# Antibody substitutions against a zinc-finger domain-containing protein

A lone tryptophan, next to last in the chain, was the most distinctive residue of the site considered here. It belonged to a transcription factor zinc-finger domain-containing protein from Solirubrobacterales, and the binder was an antibody Fv. All structures and binding outcomes below were computed, not measured.

Target sequence: MGTFGLLHCTGAGCAAPDVPLTVGPGFLVERVVRACGGCGRARSVGADPAGAPDEPCPDCGATAVRVDAALERLVTGRTATVPCSRCGAPLTWQFRGLWD

Starting binder: VH: QVQLVQSGAEVKKPGSSVKVSCKASGGTFSIFAIGWVRQAPGQGLEWVGSVFARSGRTNYARKFQGRVTITADKSSNIAYMELTSLRFEDTAVYYCARPNNEPIDDGGYYYYTHLDVWGQGTTVTVSS VL: QSALTQPPSASGSPGQSVTISCTGTYNDIGGHNLVSWYQQHAGKVPKLMIFEVSKRPSGVPDRFSGSKSGNTASLTVSGLQAEDEADYYCSSINSIPLKFVFGGGTKLTVL

The prefixes H: and L: mark the binder's heavy and light chains, each numbered sequentially, and unprefixed residues belong to the target. In the starting model, CDR-H2 met M1, G26, F27 and D100. CDR-H3 lay against the strand residues F4, R96, L98 and W99, while the light chain gathered around F95 and L98. Each variant was built from the current lead and compared with it.

## H:T28I, H:A53V and H:L115F

After these three substitutions, the binder showed a large predicted gain in affinity over the starting design. The positions, in CDR-H1, CDR-H2 and CDR-H3 respectively, made no steady target contact before or after. Elsewhere, H:F52 gained packing on L98, H:R57 reached M1, and H:Y109 formed a hydrogen bond to the F27 backbone. The larger hydrophobic side chains may have settled the loops, although none could be credited individually. All three were carried forward.

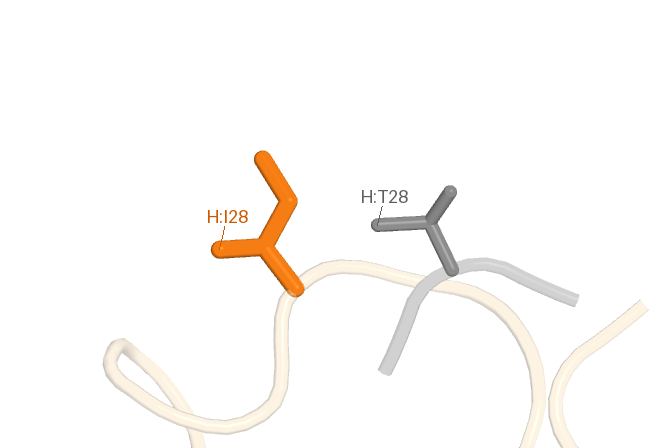
H:T28I is shown with the old binder laid onto the new pose and no target residue near enough to draw; close-ups use gray for the old side chain, orange for the new and blue for the target. Each close-up shows one of several predicted models, with close polar atoms joined by dashes; only those that persist from model to model count as bonds in the text.

## L:P97T

Bearing L:P97T, the binder was predicted to bind more strongly. Neither residue at this CDR-L3 position held a contact with the target, though H:Y109 gained packing on D100. Removing proline's backbone constraint may have helped the neighboring L:L98 sit against the target, but the contacts did not establish this. The variant became the current lead.

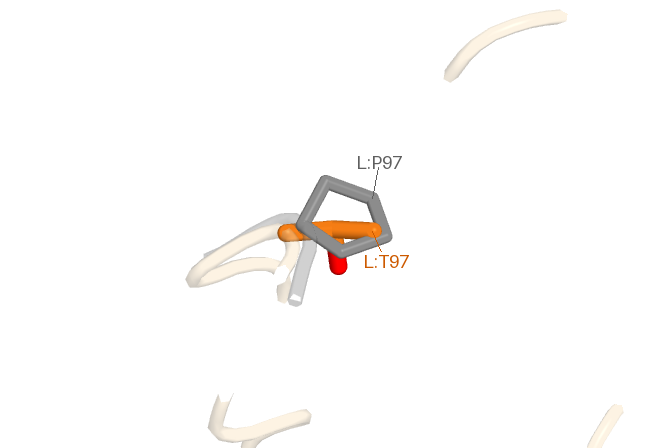
L:P97T is shown with no target residue within drawing range.

## H:R54I, L:L34D, L:N94F and L:S95V

In the computational screen, this set was predicted to weaken binding greatly and was dropped. Previously, H:R54 had packed on F27, L:L34 on F95 and R96, and L:S95 on F95, which L:N94 only grazed. The variant could not be placed reliably. A carboxylate at L:34 might suit R96 but would be a poor neighbor for the F95 ring, one of several possible causes.

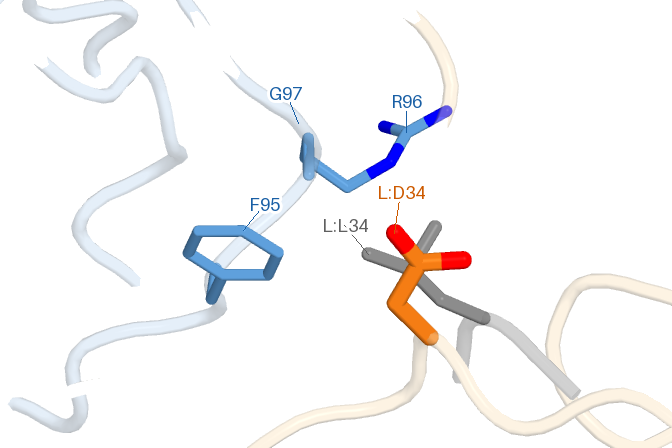
L:L34D is shown beside F95, R96 and G97.

## H:S55G

As a result of H:S55G, much predicted affinity was lost. This CDR-H2 serine had packed on F27 and hydrogen-bonded to D100, whereas glycine scarcely reached either. D100 also lost its salt bridge with H:R57 and its packing with H:F52, and new hydrogen bonds to its backbone did not compensate. The small hydroxyl probably organized the contacts around this acidic chain end. Serine was retained.

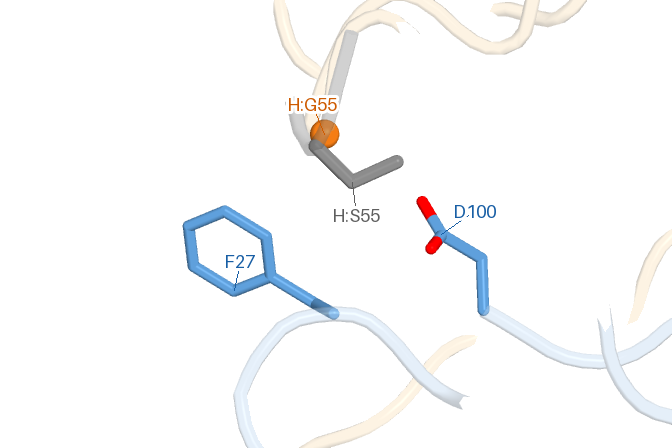
H:S55G is shown with F27 and D100.

## H:Y112I, L:N94T and L:L98W

Applied to the current lead, these substitutions strongly disfavored modelled binding and were discarded. H:Y112 had packed on L98 and shared a backbone hydrogen bond with it. Isoleucine did neither, and that bond passed to H:Y111, suggesting that CDR-H3 had slipped along the target strand. H:Y109 also left F27 and V29. Tryptophan at L:98 kept leucine's partners, M1, T3, F95 and L98, while threonine at L:94 lost a marginal touch on F95.

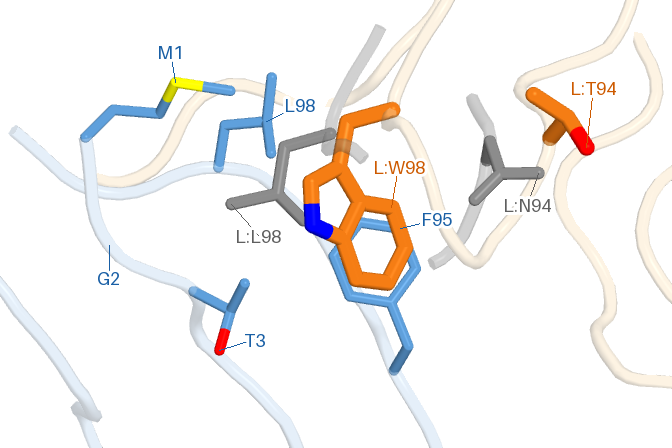
L:L98W and L:N94T are shown with M1, G2, T3, F95 and L98.

## H:P99V, H:E102Y, H:Y110W and L:I96Q

Together, these substitutions were expected to raise affinity, and the variant became the current lead. H:99 and H:102, in CDR-H3, remained out of steady contact. Tryptophan at H:110 only skimmed L98, W99 and D100, as tyrosine had. L:96 gave up a faint contact with T76 and G77, and H:I104 stopped packing on W99. The contacts did not explain the gain, which may have arisen within the loops.

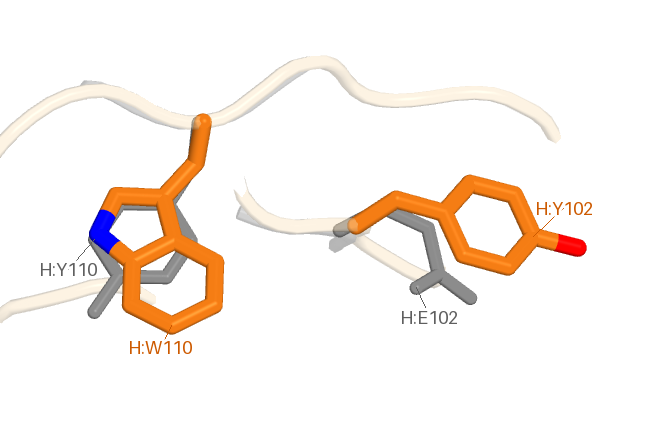
H:Y110W and H:E102Y are shown without target residues, none being close enough.

## H:D106E

After H:D106E, predicted affinity was about level with that of the current lead, which was kept. The CDR-H3 aspartate had formed a salt bridge with R31. Glutamate, with the same charge but a longer reach, found no steady partner, and H:Y109 lost its packing on F27. The bridge therefore appeared to contribute little, as is common for ion pairs exposed to water.

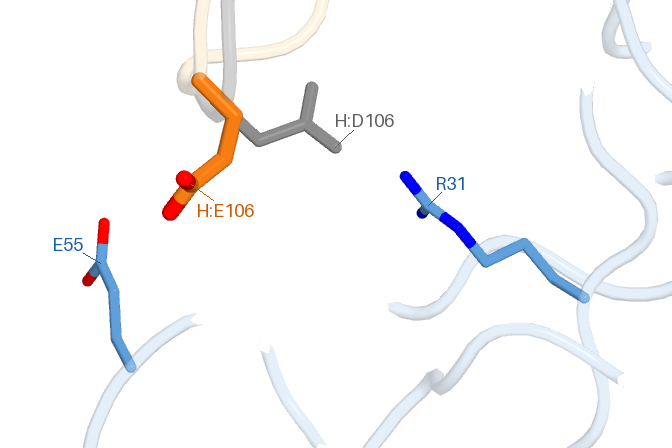
H:D106E is shown near R31 and E55.

## H:F52P, H:Y109L, H:T113I and L:S95N

Bearing these substitutions, the binder was predicted to bind far less strongly, and none was kept. Proline at H:52 retained M1 and D100 but lost L98. H:Y109 had spanned F27, V29 and W99 and hydrogen-bonded to the F27 backbone, whereas leucine merely brushed W99. H:113 remained marginal, and L:95 still packed on F95. H:R57 also lost M1 and its bridge to D100. Removing two aromatic rings plausibly left the hydrophobic surface less well covered.

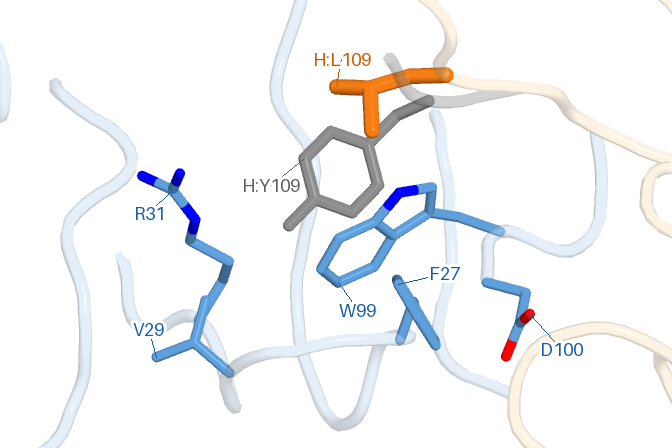
H:Y109L is shown with F27, V29, R31, W99 and D100.

## H:D106Q, H:Y109G, H:Y111S and L:L34F

The screen predicted much weaker binding for this combination, which was set aside. It removed the charge facing R31, the H:Y109 ring and the H:Y111 ring that lay on F4 and R96, while adding bulk beside F95. No dependable pose emerged, so the loss of CDR-H3 packing remained only a likely explanation.

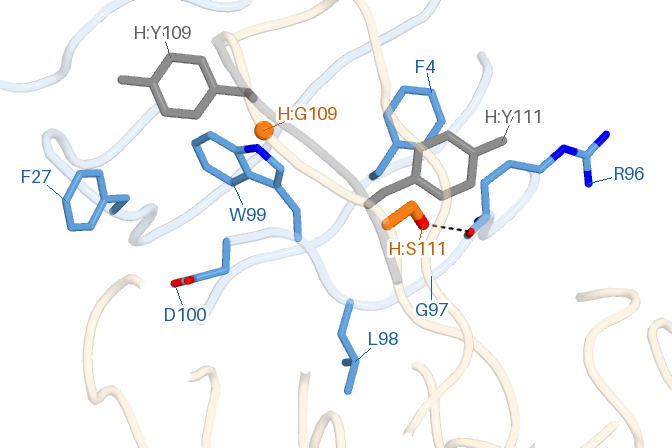
H:Y109G and H:Y111S are shown with target residues including F4, F27, R96 and W99.

## H:V99Y, H:W110Y, L:P57A and L:I93L

With these substitutions, predicted affinity fell sharply, and the current lead stood. Local changes were small: H:99 began to graze L98, H:110 stayed peripheral, L:57 in CDR-L2 stayed out of contact, and L:93 still packed on F95 and L98. However, H:Y109 lost its hold on F27 and V29. A bulky tyrosine near the base of CDR-H3 may have displaced the loop, but its effect was not isolated.

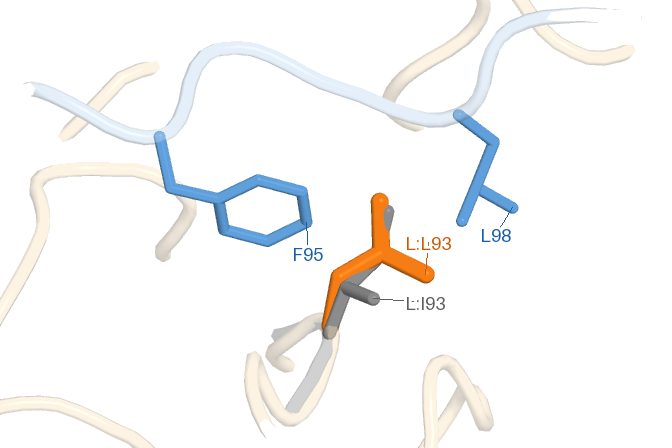
L:I93L is shown against F95 and L98.

## H:F52M, H:D106W, L:H32V and L:I93Y

Applied together, these substitutions heavily disfavored predicted binding and were not adopted. They altered the residues facing M1, L98 and D100 (H:F52), R31 (H:D106), F95 (L:H32), and both F95 and L98 (L:I93). The resulting pose was too uncertain to interpret. Reshaping both sides of L98 at once may have spoiled a close fit.

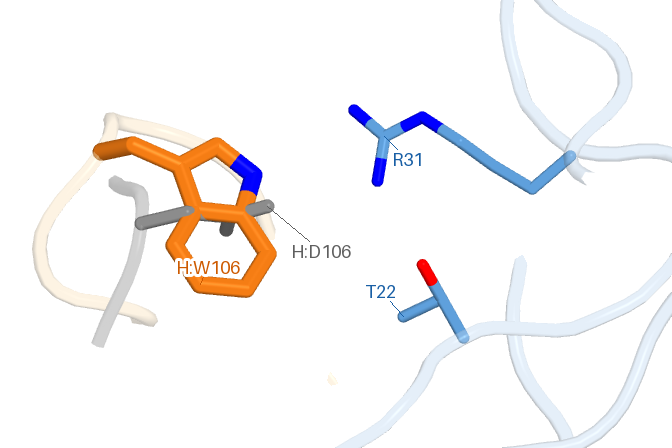
H:D106W is shown near T22 and R31, with the variant laid onto the earlier design's pose.

## H:Y111R

H:Y111R was expected to lower affinity greatly, so tyrosine stayed. Arginine still packed on F4, but exchanged packing on R96 for a hydrogen bond to its backbone. The H:D106 salt bridge and the contacts between H:Y109 and F27 disappeared. A flexible cation beside R96 was probably a poor replacement for a neutral ring able to lie against both arginine and phenylalanine.

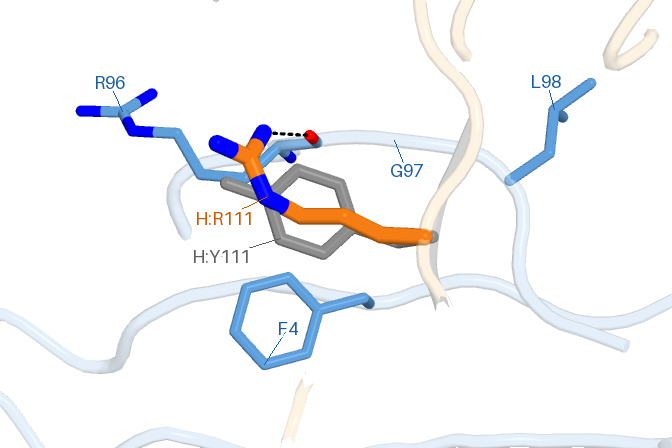
H:Y111R is shown with F4, R96, G97 and L98.

## H:S55N, H:Y111H, H:T113I and L:L98Y

After these substitutions, the binder showed a large computed loss in affinity, and the set was dropped. Three replaced well-engaged residues: the serine bonded to D100, the tyrosine on F4 and R96, and the leucine among M1, T3, F95 and L98. H:T113 had only brushed R96. With no trustworthy pose, their effects could not be separated.

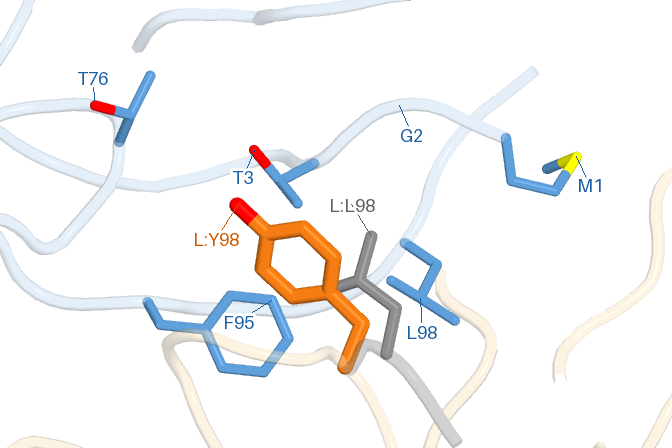
L:L98Y is shown with target residues including M1, T3, F95 and L98.

## H:S55R, H:Y109R, L:L34I and L:L98K

Bearing this set, the binder was predicted to bind much more weakly, and the current lead was unchanged. Arginine at H:55 kept F27 but lost the hydrogen bond to D100. Arginine at H:109 traded the tyrosine's contacts for a hydrogen bond to T22. Isoleucine at L:34 preserved packing on F95 and R96, whereas lysine at L:98 lost F95. Three added positive charges probably suited these largely nonpolar surroundings poorly.

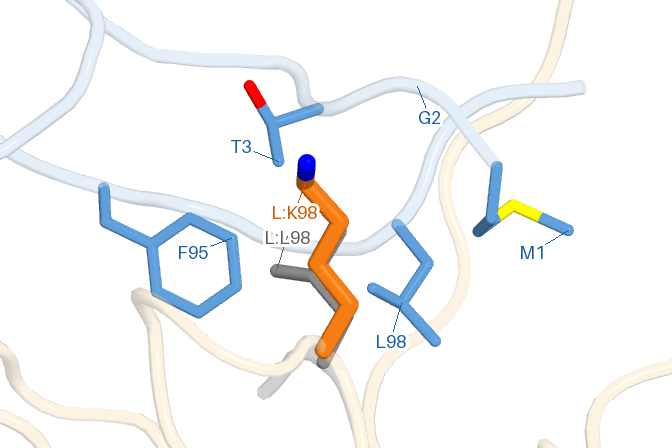
L:L98K is shown with M1, G2, T3, F95 and L98.

## H:Y111F

In the screen, H:Y111F was predicted to weaken binding and was not kept. Phenylalanine preserved the packing on F4 and R96, consistent with a smaller penalty than arginine incurred. The H:D106 salt bridge vanished, but H:D106E had lost it without apparent cost. The tyrosine hydroxyl thus seemed useful in a way the contacts did not reveal.

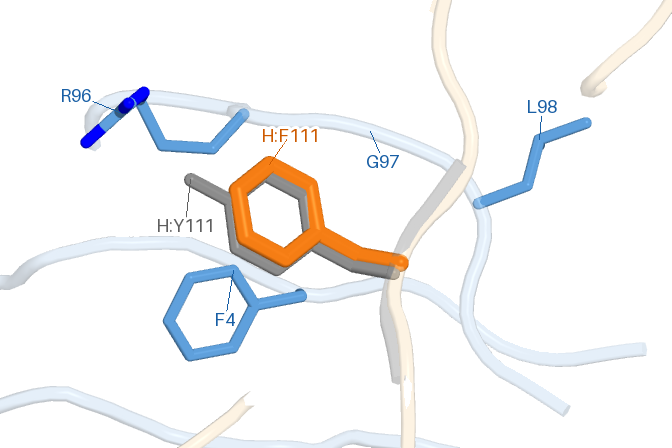
H:Y111F is shown beside F4, R96, G97 and L98.

## H:I104F

As a result of H:I104F, predicted affinity was lost, and isoleucine was retained. Isoleucine had packed on F4 alone, while phenylalanine also reached T22 and W99. Yet H:Y109 left F27 and hydrogen-bonded to R31, which lost its bridge with H:D106. The larger ring apparently bought its extra contacts by disturbing the rest of CDR-H3.

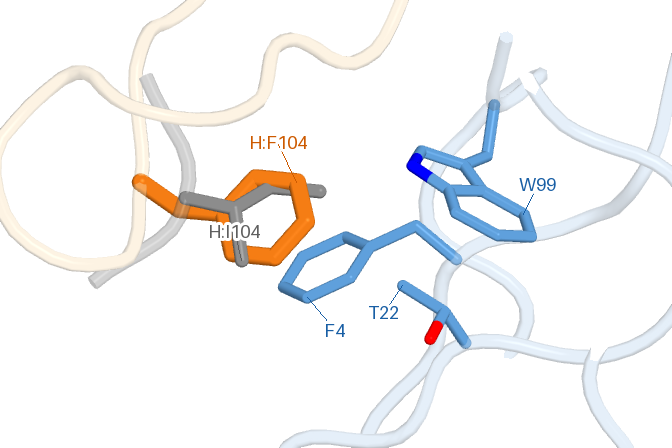
H:I104F is shown with F4, T22 and W99.

## H:Y109G, H:Y111F and L:H32F

Applied to the current lead, this trio disfavored predicted binding and was not adopted. Glycine lost all the H:Y109 contacts, although the H:G108 backbone gained a hydrogen bond to W99. Phenylalanine at H:111 kept F4 and R96 and added G97. L:32 still packed on F95, but L:L98 no longer did. The loss was of the same broad size as with H:Y111F alone, suggesting that H:Y109 was not indispensable or that other changes compensated.

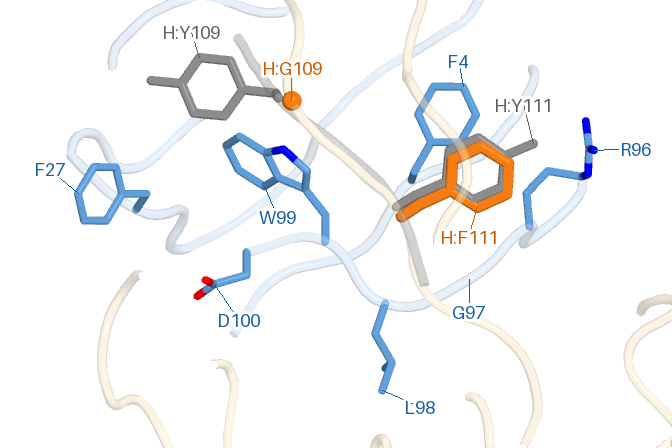
H:Y111F and H:Y109G are shown with target residues including F4, F27, R96 and W99.

## The final design

The best design was the sixth variant, carrying H:T28I, H:A53V, H:P99V, H:E102Y, H:Y110W, H:L115F, L:I96Q and L:P97T. It had a confidently modelled interface and was predicted to bind far more strongly than the starting binder.

Final binder: VH: QVQLVQSGAEVKKPGSSVKVSCKASGGIFSIFAIGWVRQAPGQGLEWVGSVFVRSGRTNYARKFQGRVTITADKSSNIAYMELTSLRFEDTAVYYCARVNNYPIDDGGYWYYTHFDVWGQGTTVTVSS VL: QSALTQPPSASGSPGQSVTISCTGTYNDIGGHNLVSWYQQHAGKVPKLMIFEVSKRPSGVPDRFSGSKSGNTASLTVSGLQAEDEADYYCSSINSQTLKFVFGGGTKLTVL

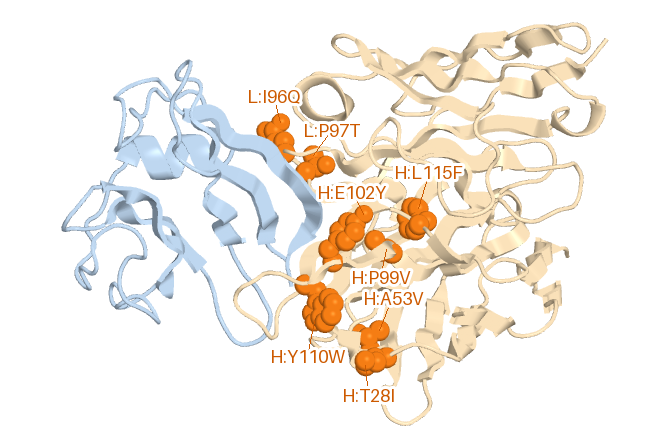
The whole final complex is shown with the target in pale blue, the binder in pale orange and side chains that differ from the start as orange spheres.

## What the target wants from a binder

The predictions favored preserving the central contacts and varying the loop positions around them, since none of the retained substitutions made a firm target contact. Single substitutions gave the clearest preferences: a small hydroxyl at H:55 for D100, tyrosine at H:111 against F4 and R96, and isoleucine over a larger ring at H:104. The salt bridge from H:D106 to R31 appeared optional.

Less directly, the models favored aromatic residues at H:52 and H:112 around L98, with the backbone bond from H:112 intact, and tyrosine at H:109 across F27, V29 and W99. H:R57 supplied a charge partner for D100, and the aliphatic L:L34, L:I93 and L:L98 surrounded F95. The predictions argued against removing the H:55 hydroxyl, placing charges on the hydrophobic patches, and adding bulk that pulled CDR-H3 out of position.